# A minibinder on the strands of glucosamine--fructose-6-phosphate aminotransferase

The surface this binder covers is a stretch of β-strands bordered by loops and helices, where exposed hydrophobic side chains lie among charged ones. It belongs to glucosamine--fructose-6-phosphate aminotransferase from Pseudomonadota, possibly a single domain of it. The 68-residue binder meets it with an N-terminal loop and two helices. All structures and binding effects here are computed, not measured.

Target: MSEKFPMILLPASVGAWGADAFSSTLKAELERLRSDVLPIAHAVGAGNRLDDSDLGIIVNEVRSDESRIYARVGVFFAEIIDCVTCGGGSGMRDEAYCELSVTIDRATGEAGFVPL

Starting binder: MRIIYRDFNFTASTLRRMRRLIRKLQGAVRHGRYYSDDRFRRRNFRRRRQLRRLLRLLDDFRDELRAQ

Computed backbone of the complex, before any changes:
């Protein structure tokens, strides 16, 4: 049985580990992944839609051990709120924010994401 | 061996976006406490949690600058 789940790699981030540009590299790499990969749907209310067209990442905290990098990141995005009873207007856009734990294997660049 | 450091990579645009969202959420939370509709209250609860997390982030940033 072949494994069909994509492995998420952050090669630019792991390559930048120990350099001044690590946080900016991680931010840029995560912003390219968007909601296809980043598990942010839990922060959207039931029945609302996720809007990641202007998604922004901040790197809040970074820790490391011998094998892994652990980052706490904040994700700025939006949700679209449908109000079917509000008469005519639908799709109100509200700004949203959530946090993720990112784990990166220092040897391979393999990454895991856990909603906080 | 475990290494811990805090690293706040804020661009000017990210800080502006964060502060704007905090102001908007503070207004929404203040306004929403006068409503009893369950759906509005659940939405307001999520916004209150978002606000608390953003304020904690800002406080952590200020503490890091002072701890130099």
């Amino acid at each position: 049985m072949s494994e069909k789940f994509p492995m998420i790699l952050l090669p630019a981030s792991v390559g930048a580990w120990g350099a001044d540009a690590f946080s900016s590299t991680l931010k840029a790499e995560l912003e390219r992944l968007r909601s296809d990969v980043l598990p942010i749907a839990h922060a959207v209310g039931a029945g609302n839609r996720l809007d990641d067209s202007d998604l922004g990442i901040i790197v809040n905290e970074v820790r490391s051990d011998e094998s892994r990098i652990y980052a706490r990141v904040g994700v700025f995005f939006a949700e679209i709120i449908d109000c079917v009873t509000c008469g005519g207007g639908s799709g109100m856009r509200d700004e949203a924010y959530c946090e993720l734990s990112v784990t990166i294997d220092r040897a391979t660049g393999e990454a895991g994401f856990v909603p906080l | 061996m475990r290494i811990i450091y805090r690293d706040f990579n804020f661009t000017a645009s990210t800080l502006r976006r964060m502060r704007r969202l905090i102001r908007k959420l503070q207004g929404a939370v203040r306004h929403g406490r006068y409503y009893s509709d369950d759906r509005f209250r659940r939405r307001n609860f999520r916004r209150r949690r978002q606000l608390r997390r953003l304020l904690r982030l800002l406080d952590d940033f200020r503490d890091e600058l002072r701890a130099q």

Each round mutates the template, meaning the best binder so far, and is compared with it.

## The N-terminal loop

Round 1 tries Phe8Met, and there is reason to expect binding that is neither stronger nor weaker. The binder's Phe8 only grazes the target's Val59 and Asn60, and methionine still brushes Val59, so the ring seems to contribute little here. The template stands.

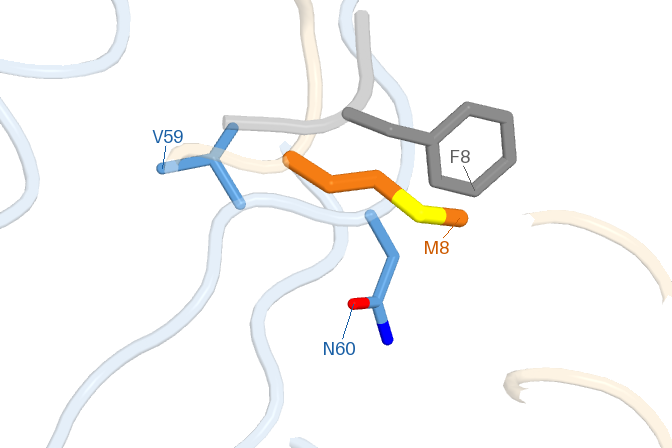
Phe8Met beside the target's Val59 and Asn60, with the old side chain gray, the new one orange and target residues blue. Dashes in these pictures mark polar contacts in a single prediction; some don't hold up in repeat predictions, and the text doesn't count them.

In round 2, the Ile3Phe variant is set against the template, and its predicted binding is indistinguishable. Either residue hydrogen bonds to the target's Ser64 backbone to backbone, which asks little of the side chain. Ile3 stays.

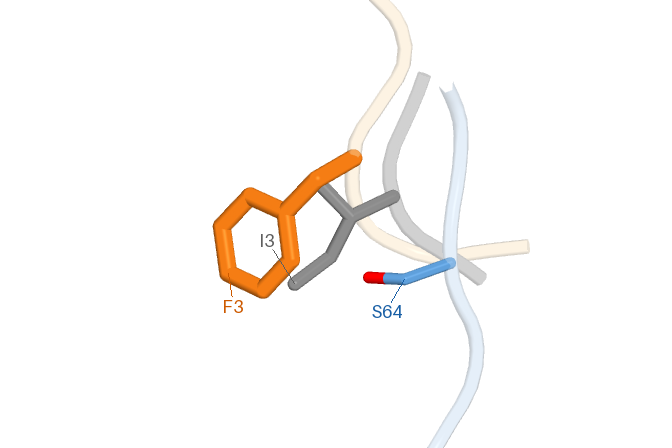
Ile3Phe near the target's Ser64.

Round 3 brings Ile3Pro/Phe10Met, which seems to leave predicted affinity lower. The variant cannot be placed reliably and is dropped. Proline lacks an amide hydrogen and might disturb the pairing with the target's Ser64, while methionine removes a ring that rests on the target's Ile58. Either could be responsible.

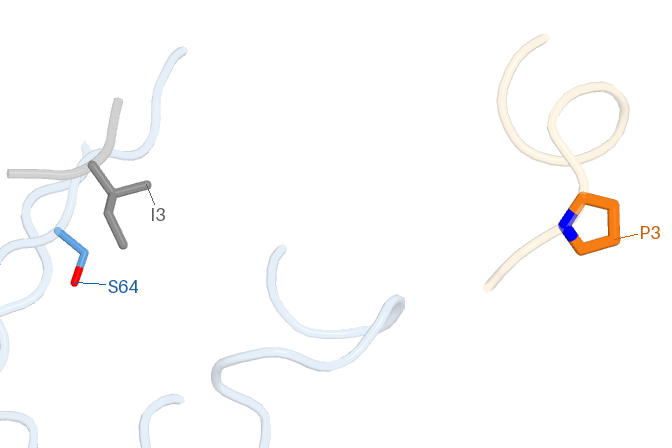
Ile3Pro near the target's Ser64, with the variant overlaid on the template's pose.

## The second helix

Round 4 tests Leu54Ile, which is expected to weaken binding. The binder's Leu54 nestles against the target's Phe76 and Tyr97, whereas the variant's position is uncertain. Isoleucine branches nearer the backbone and may suit both the helix and this aromatic patch less well. Leucine stays.

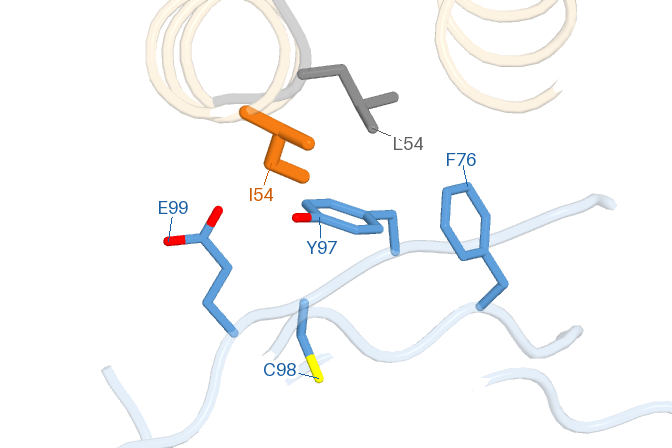
Leu54Ile by the target's Phe76 and Tyr97, with the variant overlaid on the template's pose.

Round 5 compares Arg47His with the template and finds modelled binding about equal. The salt bridge to the target's Asp94 disappears, and histidine finds no lasting partner. New contacts elsewhere, including the binder's Lys24 against Asp94, may compensate. The template is unchanged.

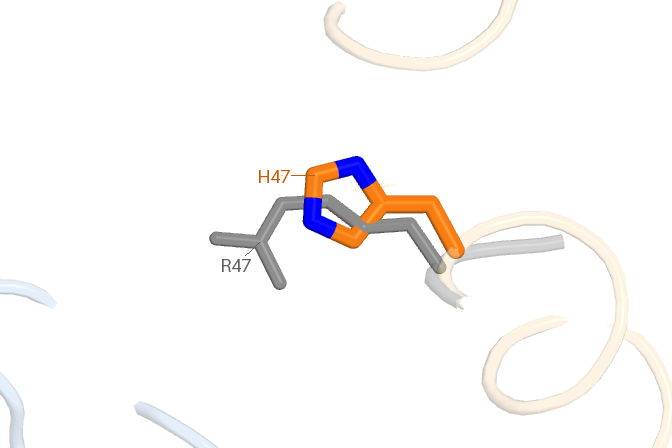
Arg47His, with the old binder overlaid on the new pose and no target residue close enough to draw.

In round 6, Arg46Gln appears to leave predicted affinity where it was. Glutamine gives up the salt bridge to the target's Glu79 and merely skims its His42, while the binder's Gln50 gains contact with the target's Tyr97. Exposed salt bridges often add little, because water competes for both charges. Arg46 remains.

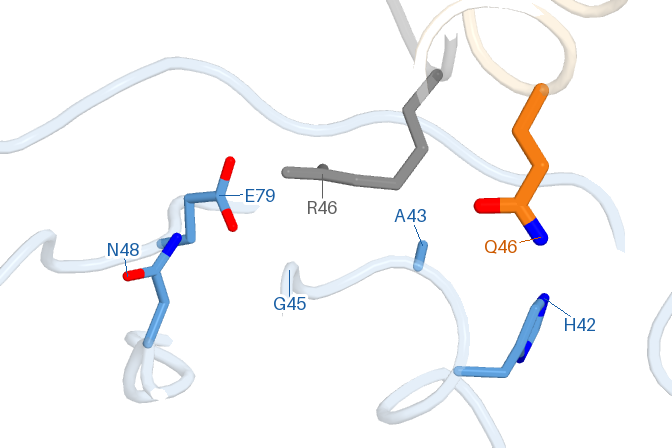
Arg46Gln near the target's His42 and Glu79.

## The loop along the target's strand

Round 7 introduces Phe10Tyr, and the expectation is stronger binding. The ring still lies against the target's Ile58, and tyrosine adds a hydrogen bond to the target's Asn60, plausibly through its hydroxyl. The binder's Gln50 also engages Tyr97, but it did so in round 6 without net benefit. This variant becomes the template.

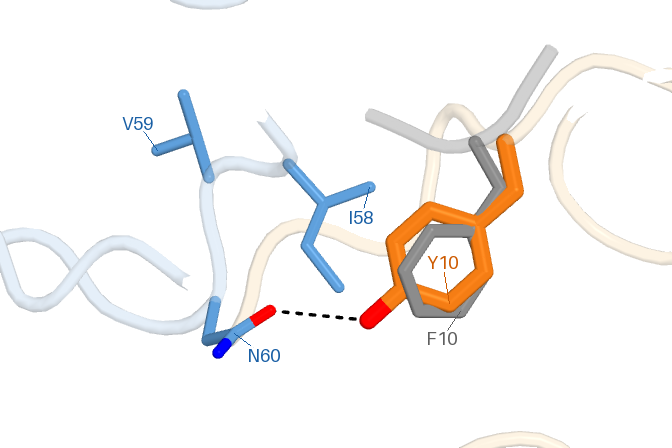
Phe10Tyr beside the target's Ile58 and Asn60.

In round 8, Tyr5Gly is weighed against the new template, and its computed binding is inferior. The binder's Tyr5 both leans on the target's Val62 and pairs with its backbone. Glycine removes the side chain and loosens the loop, which may be why no dependable pose emerges. Tyr5 stays.

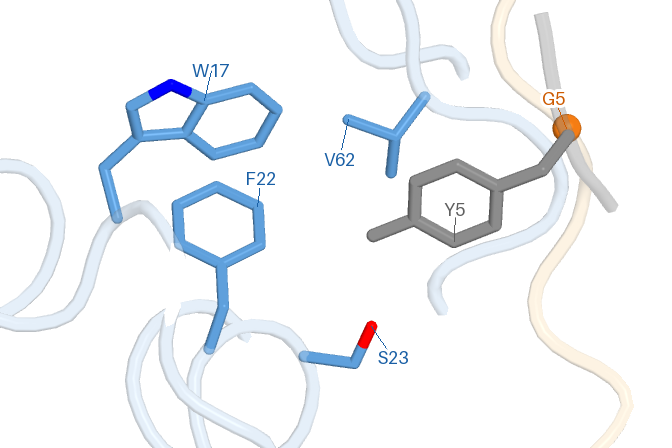
Tyr5Gly by the target's Trp17 and Val62, with the variant overlaid on the template's pose.

Round 9 tries Tyr5Phe/Arg6Ser, and predicted affinity looks lower. Phenylalanine preserves the ring but not the hydroxyl, and serine cannot reproduce the salt bridge from the binder's Arg6 to the target's Glu61. With the pose uncertain and the mutations paired, neither can be singled out. Both are dropped.

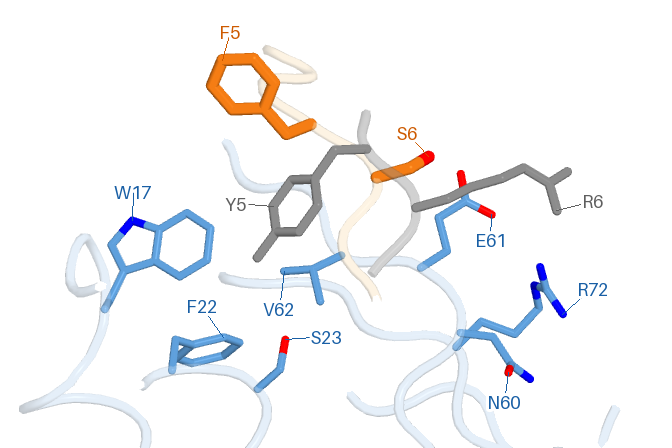
Tyr5Phe/Arg6Ser near the target's Trp17, Glu61 and Val62.

## The first helix and its surroundings

Round 10 makes Leu21Phe, which is expected neither to strengthen nor to weaken binding. Leucine touches the target's Phe76, Glu95 and Tyr97, and phenylalanine exchanges Phe76 for Ala96. With other contacts reshuffling too, the larger side chain seems to offer only a trade. Leu21 stays.

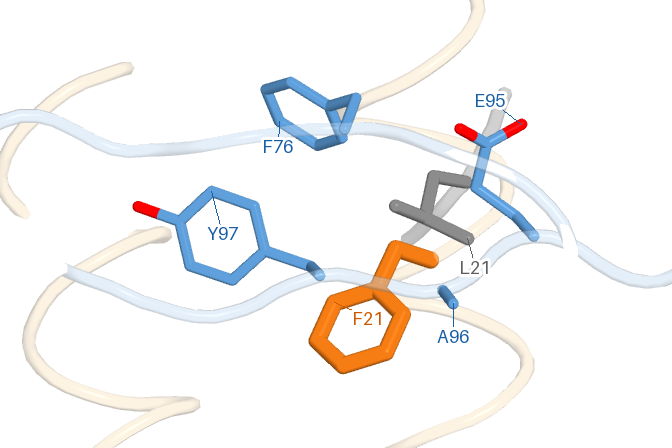
Leu21Phe among the target's Phe76, Glu95, Ala96 and Tyr97.

In round 11, Thr14Asp is measured against the template by prediction alone, and binding comes out superior. Threonine only brushes the target's Ile58. Aspartate settles against it and forms a salt bridge with the target's Lys27, which apparently outweighs approaching the target's negatively charged Glu31. Asp14 is carried forward.

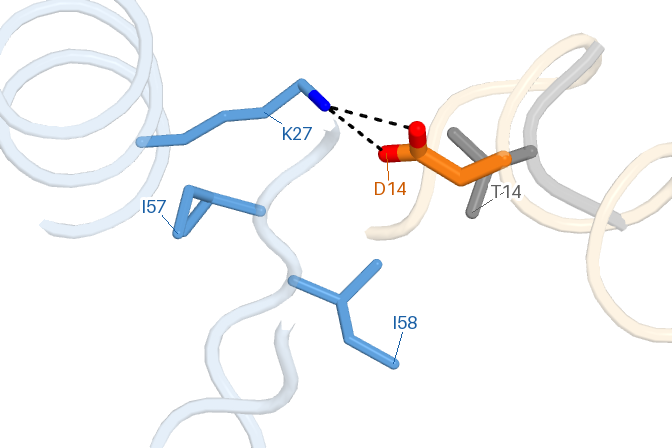
Thr14Asp beside the target's Lys27 and Ile58.

Round 12 tests Val29Ile, which would seem to raise predicted affinity. Neither side chain has a lasting contact with the target, so direct contacts do not explain this. The binder's Met18 now reaches the target's Ile58 and Asp14 no longer crowds Glu31, perhaps because the helix settles differently. Ile29 joins the template.

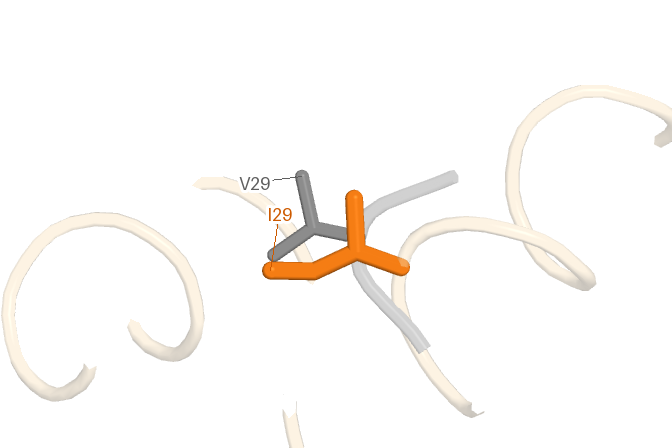
Val29Ile, with no target residue close enough to draw.

Round 13 combines Arg2His/Met18Phe, and binding is expected to be much weaker. His2 swaps contact with the target's Ser64 and Asp65 for backbone pairing with Ser64. Phe18 scarcely reaches the target's Phe76, whereas methionine fits against both Phe76 and Ile58, and the binder's Arg17 loses its salt bridge to the target's Asp54. A rigid ring may fit poorly here, though its effect is not isolated. The template stands.

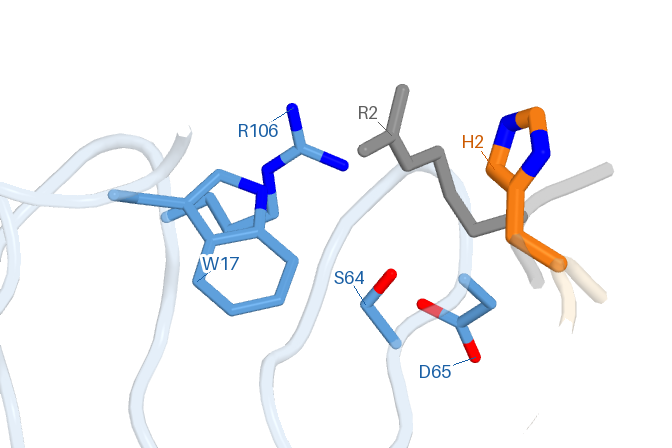
Arg2His near the target's Ser64 and Asp65.

## From the target's Trp17 loop to Phe76

In round 14, Ile4Pro/Asn9Asp faces the template and proves superior in modelled binding. Position 4 leaves the target's Arg63 for its Gly18, and position 9 shifts its light touch from the target's Asp20 to Ser23 and Val59. The binder's Tyr5 loses its backbone pairing with Val62. The loop apparently finds a new seat, perhaps stiffened by proline, but neither mutation can take sole credit. Both are kept.

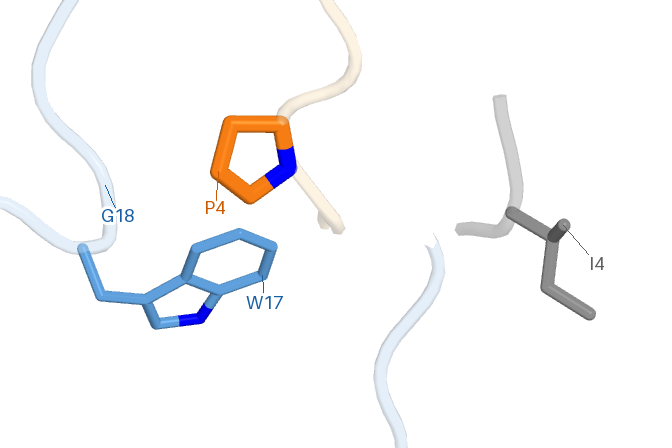
Ile4Pro by the target's Trp17 and Gly18, with the old binder overlaid on the new pose.

Round 15 brings Arg6Tyr, and predicted affinity appears higher. In this template the binder's Arg6 just skims the target's Ser23. Tyrosine tucks against the target's Trp17, Phe22 and Val62 and hydrogen bonds to the backbone of Gly18 and Ala19, while the binder's Asp9 gains a hydrogen bond to Ser23. A ring with a polar tip seems well matched to this hydrophobic pocket and its backbone rim. This is the new template.

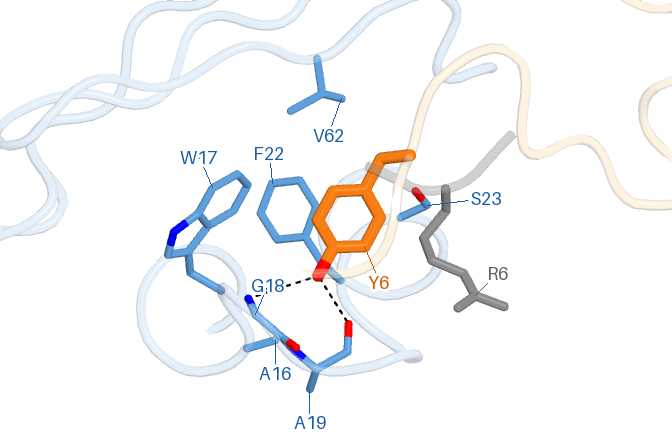
Arg6Tyr among the target's Trp17, Gly18, Ala19, Phe22 and Val62.

Round 16 tries Arg17Ser/Arg46His, with reason to expect far weaker binding. Serine still touches the target's Phe76 but loses arginine's salt bridge and hydrogen bond to the target's Asp54. Histidine lets go of the target's Glu79, and the binder shifts. Since round 6 tolerated losing the Glu79 bridge, Arg17Ser is the likelier cause, though untested alone. Neither is kept.

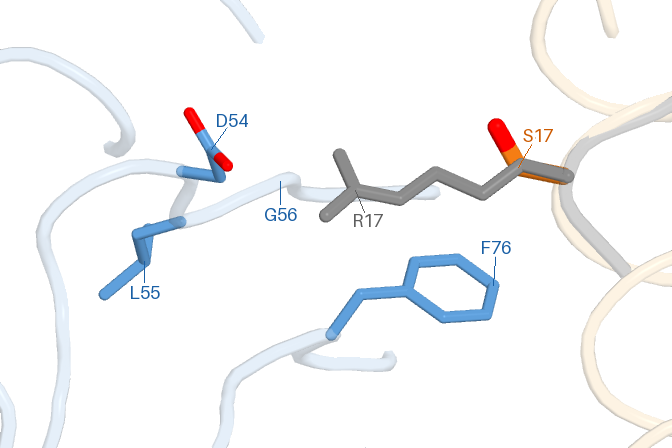
Arg17Ser near the target's Asp54 and Phe76.

In round 17, Met18Val/Arg20Leu is set beside the template, and its computed binding is far inferior. Valine retains the target's Phe76 but not Ile58, and leucine loses arginine's faint contact with the target's Glu95. The binder's Tyr6 also parts from the target's Trp17. As in round 13, losing Met18's reach may matter, but a second mutation clouds the inference. The template stays.

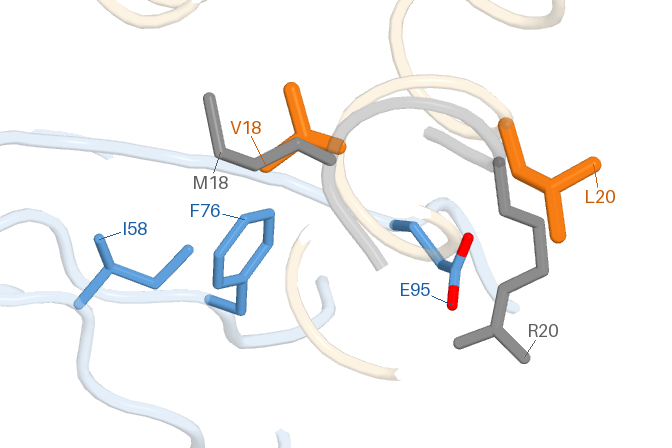
Met18Val/Arg20Leu near the target's Ile58, Phe76 and Glu95.

Round 18 tests Tyr6Gln, which appears to lower predicted affinity. Glutamine pairs backbone to backbone with the target's Val62, but gives up tyrosine's contacts with Trp17 and Phe22 and its hydrogen bonds to Gly18 and Ala19. Like arginine, it is long and polar, and apparently no substitute for the ring. Tyr6 stays.

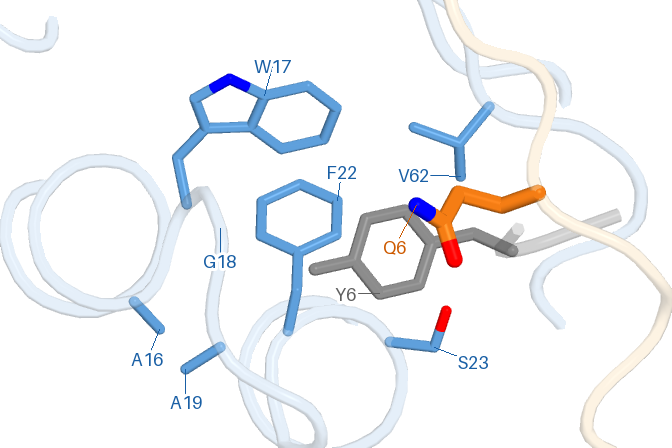
Tyr6Gln by the target's Trp17, Phe22 and Val62.

## The whole interface

The best design is that of round 15, carrying Ile4Pro/Arg6Tyr/Asn9Asp/Phe10Tyr/Thr14Asp/Val29Ile. Its interface is confidently modelled, and it is predicted to bind far better than the starting design.

Final binder: MRIPYYDFDYTASDLRRMRRLIRKLQGAIRHGRYYSDDRFRRRNFRRRRQLRRLLRLLDDFRDELRAQ

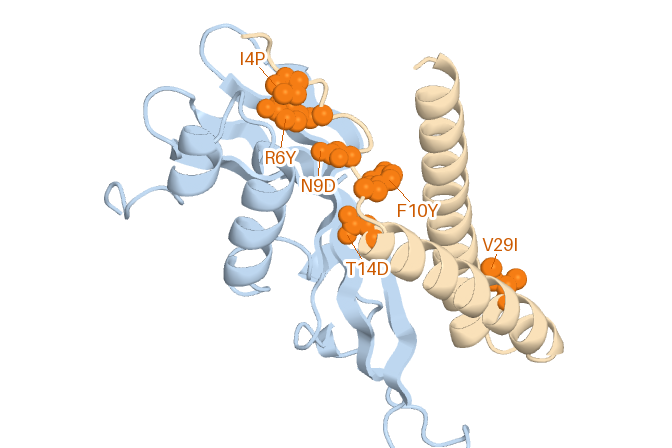
The final complex, with the target pale blue, the binder pale orange and side chains that differ from the start as orange spheres.

The predictions favor hydrophobic contact paired with well-placed polar groups. Tyrosine at binder position 6 suits the target's pocket of Trp17, Phe22 and Val62, in a loop that also carries Pro4 and Asp9. Tyrosine at 10 covers the target's Ile58 and bonds to Asn60, and aspartate at 14 meets its Lys27. Isoleucine is favored at 29, for unclear reasons.

Around the target's Phe76 and Tyr97, the predictions favor keeping the binder's Leu54 and, on evidence from paired mutations only, a flexible Met18 and an Arg17 that reaches the target's Asp54. The binder's Arg46 and Arg47 each look replaceable. The changes to avoid are isoleucine at 54, glutamine at 6, glycine at 5 (tested in the earlier loop arrangement) and, more tentatively, a short side chain at 17 or an aromatic or β-branched one at 18.